Interviewer: What is the target, and where is the site?

Designer: It is a lipoate-protein ligase from Ignisphaera, possibly just one domain. The site is mostly helical, with small and hydrophobic side chains, several arginines and a short connecting loop.

Interviewer: The target sequence is: MAIQLERTIRARGGKTVTIYMKISNCRILDIAITGDFFSYPEDAIERLERALALCASIACIELAIDTISRSAHLLGVEWEELKQYLVDMFRLGCQ

The starting nanobody, numbered sequentially rather than by an antibody scheme, is: QVQLVESGGGLVQPGGSLRLSCVDSRSISSRYIPNWYRQAPGKERELVAALFSADFSNYADSVKGRFTISRDNAKNTVYLQMRDLKPEDTAVYYCNLHSRSSDDPSPWGQGTQVTVSS

Predicted complex (target, then binder):
């Protein structure tokens, strides 16, 4: 059974982050991360979404964040903050 | 148990090239995300490259455009092609296979030394 979660979170810098996550059998099937924060390169979030695809573990989510953050920067949200939001939603959807 | 064996390191002059190899006793498959880390003396181990799928890899900014991660599933081998090497690339390089489905840690191999000096 697939579970669809959506959360809108106020980051510590005051920006808004909306995360949509579709999970089936503890595996991410679809994910979208949007908000009024900035990223550069401008495709960094799109690349993060691709890296998170089919993750079925916390370690996979952490690797995706760690990998993309080595080549990208965010303004208005911290990478560690975003990681924690994703992990929390994944745990909720994997219950 | 996972056994990862890295090879292909050596001494090379700045601007040179090396291809690192990582052989795993397991069949490498889409269940795993191959990656390379490196550790310079006195520094923490850092992620250098990850191969998420055949057409999607990501690199640390410090190596982007110079390093290429790839795999050959028939040989159970992951590669790191390194070009235009610089003294700051000097480190022990480790490969790892992150499971998409398990949080169990993968043991580290002994690594392969890359030394870039004139």
């Amino acid at each position: 059974m697939a579970i669809q979660l959506e959360r809108t979170i106020r980051a510590r810098g005051g920006k808004t982050v909306t995360i949509y996550m579709k999970i089936s059998n503890c595996r991410i099937l679809d994910i979208a991360i949007t908000g009024d924060f900035f990223s550069y390169p401008e495709d960094a979030i799109e690349r993060l979404e691709r890296a998170l695809a089919l993750c079925a573990s916390i370690a996979c989510i952490e690797l995706a964040i760690d990998t993309i953050s080595r080549s990208a920067h965010l303004l208005g949200v911290e990478w560690e903050e975003l990681k924690q939001y994703l992990v929390d939603m994944f745990r909720l959807g994997c219950q | 148990q996972v056994q990862l064996v890295e090879s292909g390191g050596g001494l090379v002059q700045p601007g040179g090239s090396l291809r690192l190899s990582c052989v795993d006793s397991r069949s490498i498959s889409s269940r795993y995300i191959p990656n390379w880390y490196r550790q310079a003396p006195g520094k923490e181990r850092e992620l250098v490259a990850a191969l998420f799928s055949a057409d999607f890899s990501n690199y640390a900014d410090s190596v982007k455009g110079r390093f290429t991660i790839s795999r050959d599933n028939a040989k159970n081998t992951v590669y790191l092609q390194m070009r235009d090497l610089k003294p700051e690339d000097t480190a022990v390089y480790y490969c790892n296979l992150h499971s998409r489905s398990s949080d169990d840690p993968s043991p580290w191999g002994q690594g392969t030394q890359v030394t870039v000096s004139s």

How should I read the results?

Designer: All structures and binding effects here are computed estimates that experiments would have to confirm.

Interviewer: The first round is Ile33Trp + Asn58Gln in the binder. It would impair recognition of the target. True?

Designer: True, predicted recognition suffers greatly. Binder Ile33, in CDR1, rests against target Leu63, while Asn58, in CDR2, hydrogen-bonds to target Arg47, Ser71 and the Thr67 backbone. The larger side chains may not fit, but the variant has no reliable placement to inspect.

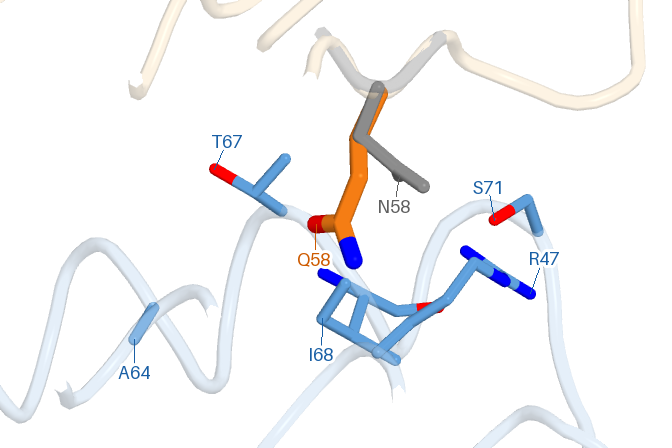
Asn58Gln overlaid on the earlier pose, with the old side chain gray, the new one orange and target residues, including Arg47, Thr67 and Ser71, blue. Dashes in these pictures mark polar contacts in a single prediction; the discussion ignores those that don't recur across predictions.

Interviewer: With Ser99Thr + Asp103Ser, would the complex be more or less stable?

Designer: Less stable, as modelled. In CDR3, Asp103 hydrogen-bonds to the backbone of target Ile58 and Ala59, and Ser99 grazes the target. The binder shifts, and neither new residue holds a steady contact.

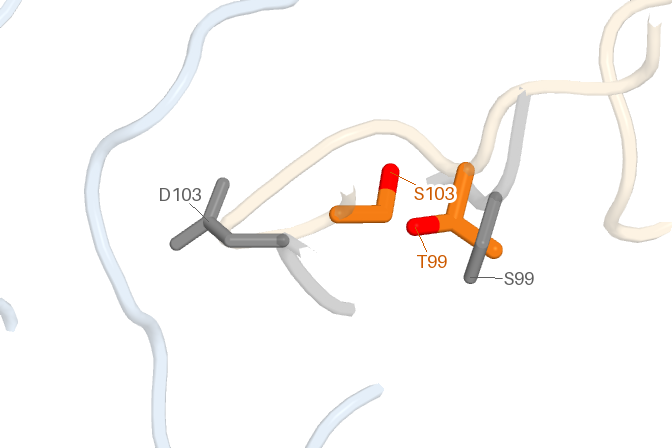
Ser99Thr + Asp103Ser, with the old binder overlaid on the new pose.

Interviewer: I need at least to match the best design so far. Does Phe52Leu + Ser102Val clear that bar?

Designer: No, it is predicted to fall far short. CDR2's Phe52 covers target Ala51, Ala64 and Thr67, while CDR3's Ser102 only brushes target Ser57 and Ala59. Leucine may cover those small residues poorly, though no dependable arrangement emerges to show it.

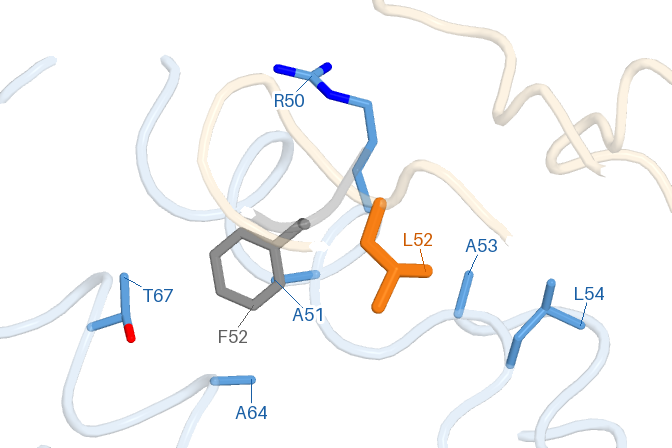
Phe52Leu beside target Ala51, Ala64 and Thr67.

Interviewer: Does Ser102Tyr + Asp103Ser bind less well than the best design so far?

Designer: Yes, far less well in the prediction, and its position becomes uncertain. Removing the aspartate that holds the target backbone may hurt, as may adding a bulky ring next door.

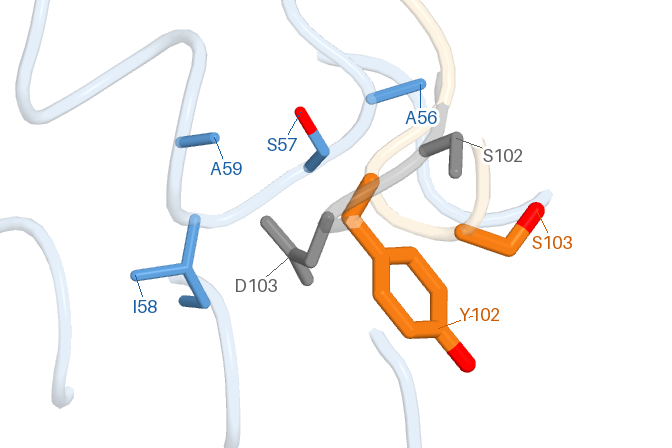
Ser102Tyr + Asp103Ser overlaid on the earlier pose, near target Ser57, Ile58 and Ala59.

Interviewer: Phe52Leu + Ser102Tyr would impair recognition. True?

Designer: True, the predicted loss is large, with no convincing fit. The ring over target Ala51 and Ala64 is gone again, but neither replacement appears alone, so I cannot divide the blame.

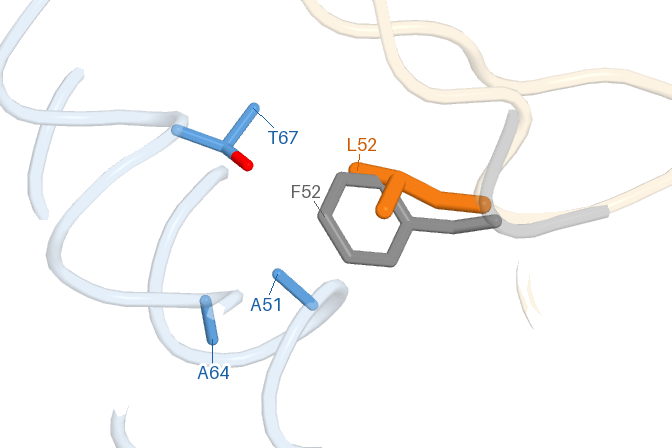
Phe52Leu overlaid on the earlier pose, near target Ala51, Ala64 and Thr67.

Interviewer: Would Ile33Tyr + Asp103Thr make the complex more or less stable?

Designer: Less stable, by prediction. The binder sits differently: its residue 33 leaves target Leu63 for Thr34, and its residue 103 trades the backbone bonds for a glancing contact with target Asp36. These new contacts apparently do not compensate.

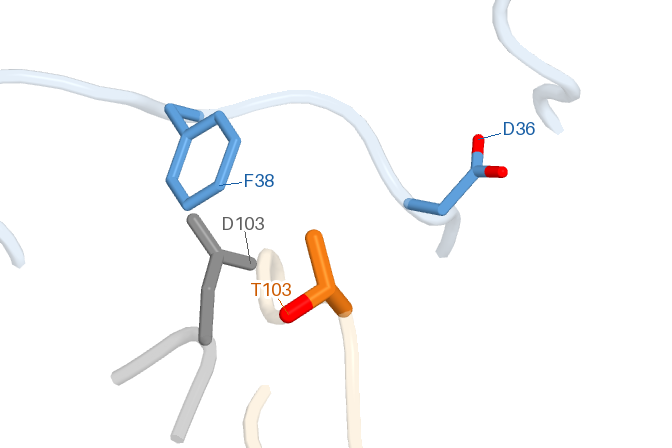
Asp103Thr near target Asp36 and Phe38, with the old binder overlaid on the new pose.

Interviewer: The starting design still sets the bar. Does Asn35His + Tyr59Ala clear it?

Designer: No, its predicted binding falls short. CDR1's Asn35 lightly touches target Leu63, as CDR2's Tyr59 does target Ser71. Both contacts vanish and the binder moves. Such faint contacts explain little, so perhaps these residues support the binder's own shape.

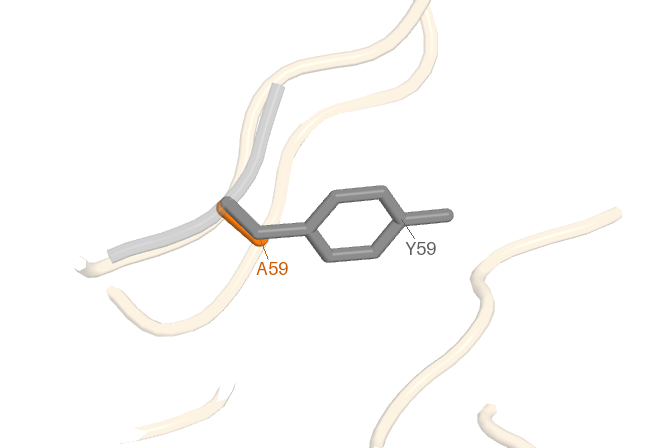
Tyr59Ala, with the old binder overlaid on the new pose.

Interviewer: Does Asn58Glu + His98Gln bind less well than the best design so far?

Designer: No, it is predicted to bind far better, and both replacements carry forward. Binder Glu58 exchanges asparagine's hydrogen bonds for a salt bridge with target Arg47, still lying against Thr67 and Ile68. In CDR3, Gln98 keeps histidine's contact with target Leu63 and adds Ala59. Pairing opposite charges plausibly helps, but either replacement could contribute.

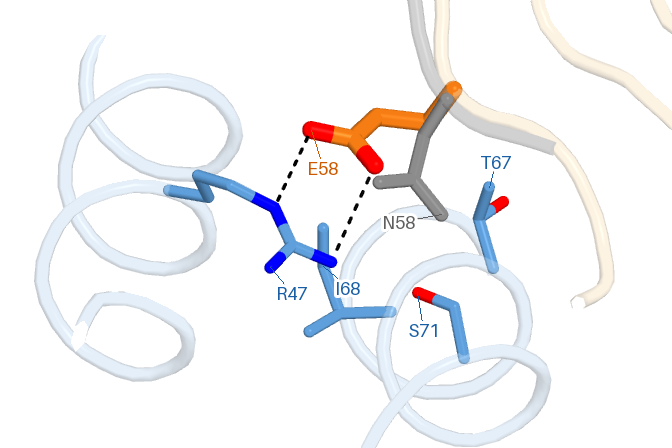
Asn58Glu beside target Arg47, Thr67, Ile68 and Ser71.

Interviewer: Adding Arg100Lys + Asp104Glu would impair recognition. True?

Designer: Not true; predicted recognition improves, and both CDR3 replacements stay. Lys100 keeps arginine's backbone hydrogen bonds to target Ala56 and Ser57, and binder residue 104 has no steady contact either way. Binder Phe52 gains target Leu54, while binder Ser101 loses its bond to target Arg27. That exchange does not clearly explain the gain.

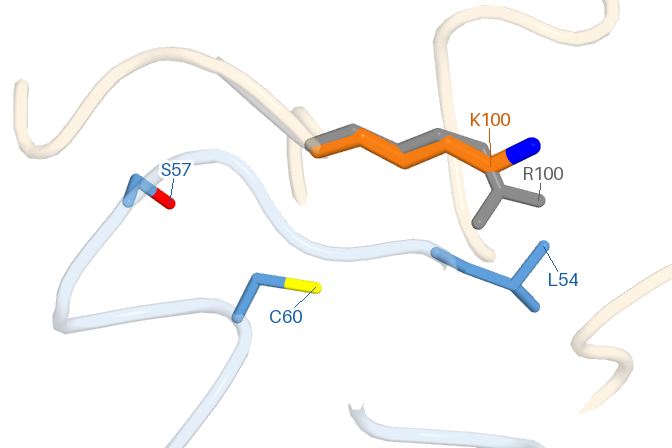
Arg100Lys beside target Leu54, Ser57 and Cys60.

Interviewer: If Glu58Thr + Tyr59Met went in, would the complex be more or less stable?

Designer: Far less stable, as computed, with no trustworthy placement. Short, neutral threonine cannot form the salt bridge with target Arg47. That is a likely cost, although losing the neighboring tyrosine may matter too.

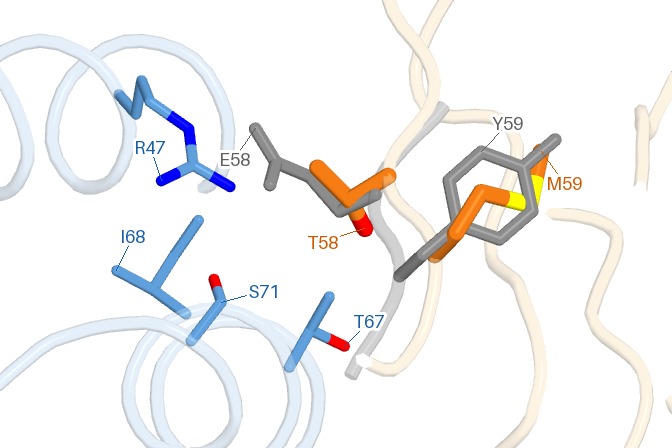
Glu58Thr + Tyr59Met beside target Arg47, Thr67, Ile68 and Ser71.

Interviewer: Does Phe56Asp + Ser99Leu at least match the best design so far?

Designer: No, it is expected to fall far short. CDR2's Phe56 lies against target Arg50 and Ala51, and binder Ser99 skims target Ser57 and Cys60. The variant's position is unresolved. Despite the nearby arginines, a negative charge may be no substitute for the ring, or leucine may crowd CDR3.

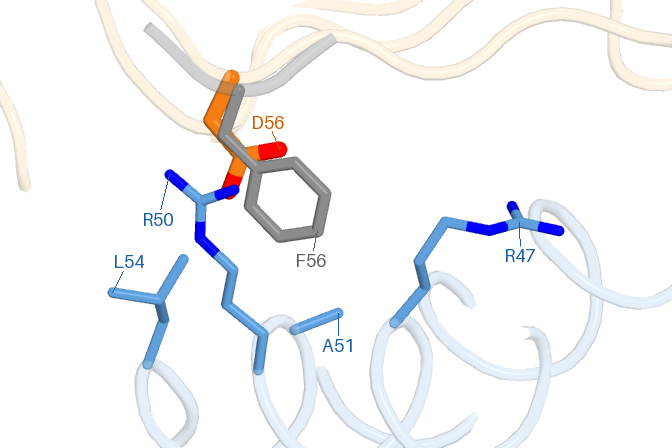
Phe56Asp overlaid on the earlier pose, near target Arg47, Arg50 and Ala51.

Interviewer: Does Arg31Leu + Ser57Pro bind less well?

Designer: No, modelled binding is better, and both are kept. Neither binder position, 31 in CDR1 or 57 in CDR2, steadily touches the target before or after, so contacts do not explain this. Proline might stiffen the binder between Phe56 and Glu58.

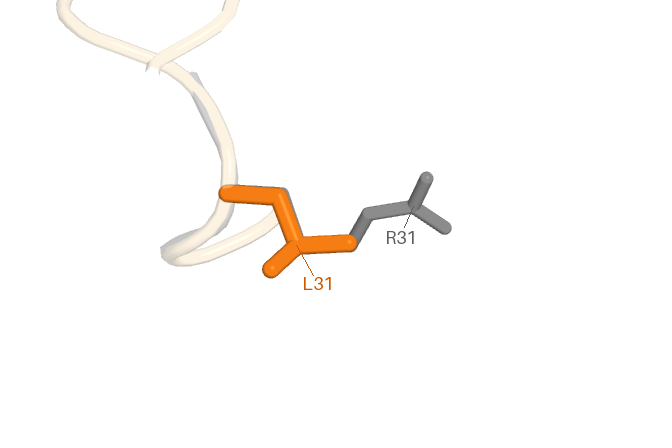
Arg31Leu, with no target residue close enough to draw.

Interviewer: Phe52Tyr + Asp103Phe would impair recognition. True?

Designer: True, and severely, according to the prediction. Binder Tyr52 gains a hydrogen bond to target Thr67 but loses phenylalanine's contacts with Leu54 and Ala64. Binder Phe103 gives up the bonds to the target backbone. Those losses seem to outweigh the gains, even with a new bond from binder Tyr37 to target Asp66.

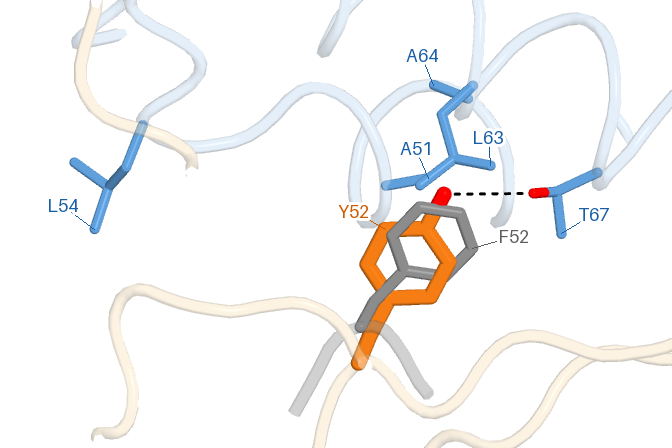
Phe52Tyr beside target Ala51, Leu54, Ala64 and Thr67.

Interviewer: Would Phe52Tyr + Lys100Gly leave the complex more or less stable?

Designer: Much less stable in the prediction, with no settled binding mode. The added hydroxyl may suit the largely nonpolar patch poorly, and glycine may loosen the backbone that pairs with target Ala56 and Ser57.

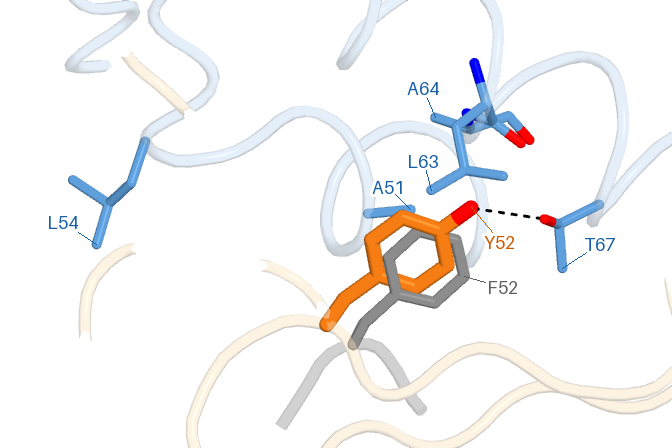
Phe52Tyr among target Ala51, Leu54, Leu63, Ala64 and Thr67.

Interviewer: Does Lys100Arg + Asp103Ser clear the bar set by the best design so far?

Designer: No, its computed binding falls short. Binder Arg100 keeps the backbone bonds and adds contacts with target Ala53 and Cys60. But binder Ser103 merely grazes target Ser57, and framework Leu47 loses target Asp66. Losing aspartate's hydrogen bonds is a plausible cause.

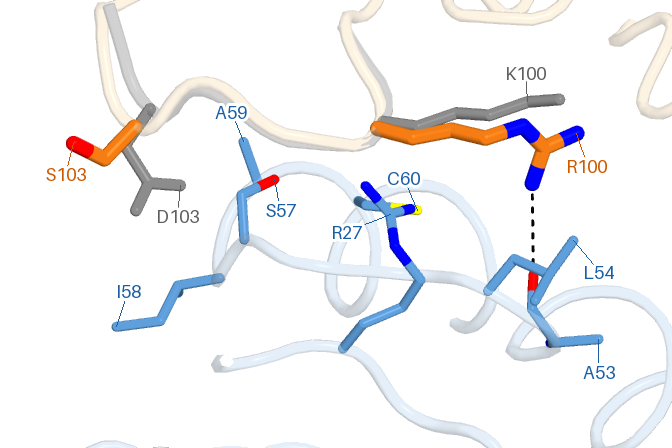
Lys100Arg + Asp103Ser beside target Ala53, Ser57, Ile58, Ala59 and Cys60.

Interviewer: Does Lys100Met + Ser102His bind less well?

Designer: Yes, less well, as predicted. Binder Met100 retains the backbone bonds and reaches target Leu54. Binder His102 stays as peripheral as serine, and its neighbor Ser101 regains target Arg27. The contacts do not account for the decline.

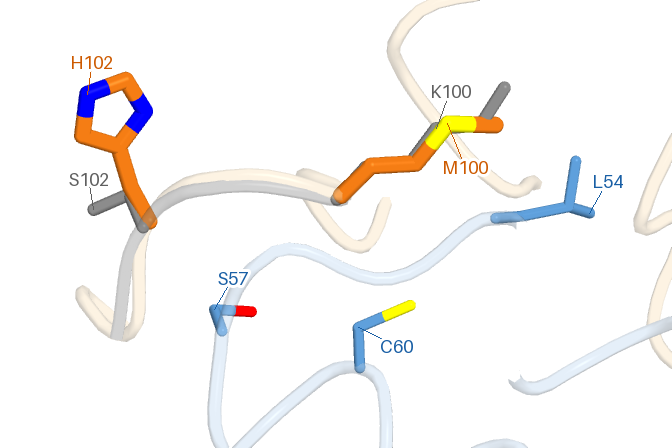
Lys100Met + Ser102His beside target Leu54, Ser57 and Cys60.

Interviewer: Which design is best overall?

Designer: The one carrying Arg31Leu + Ser57Pro + Asn58Glu + His98Gln + Arg100Lys + Asp104Glu. It is predicted to bind far better than the start, with a confidently modelled interface.

Its sequence is: QVQLVESGGGLVQPGGSLRLSCVDSRSISSLYIPNWYRQAPGKERELVAALFSADFPEYADSVKGRFTISRDNAKNTVYLQMRDLKPEDTAVYYCNLQSKSSDEPSPWGQGTQVTVSS

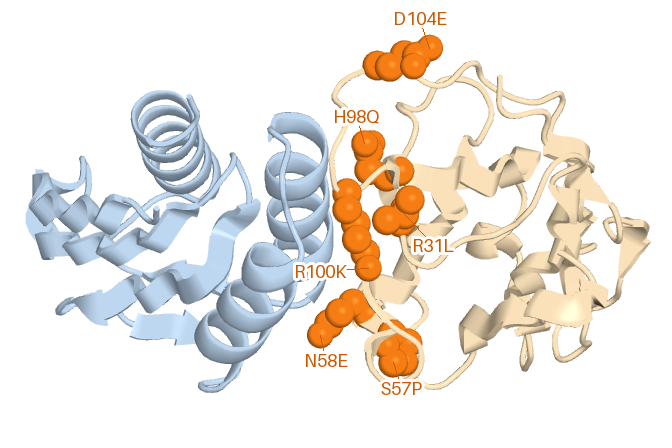
The final complex, with the target pale blue, the binder pale orange and side chains that differ from the start as orange spheres.

Interviewer: What does this target want from a binder?

Designer: In CDR2, the predictions favor phenylalanine at 52 over target Ala51, Leu54, Ala64 and Thr67, another at 56 against target Arg47, Arg50 and Ala51, and glutamate at 58 to pair with target Arg47.

In CDR3, they favor glutamine at 98 against target Ala59 and Leu63, lysine at 100 with its backbone bonded to the target loop, and aspartate at 103 to hold the backbone of target Ile58 and Ala59. The binder's hydrophobic Ile33 and Leu47 cover target Leu63, while framework Ala60 and Asp61 meet target Arg70.

Because the replacements come in pairs, these preferences are inferences. The predictions argue against leucine or tyrosine at binder position 52, losing the ring at 56, removing the acid at 58 or 103, and larger side chains at 102, even when such a variant gains contacts elsewhere.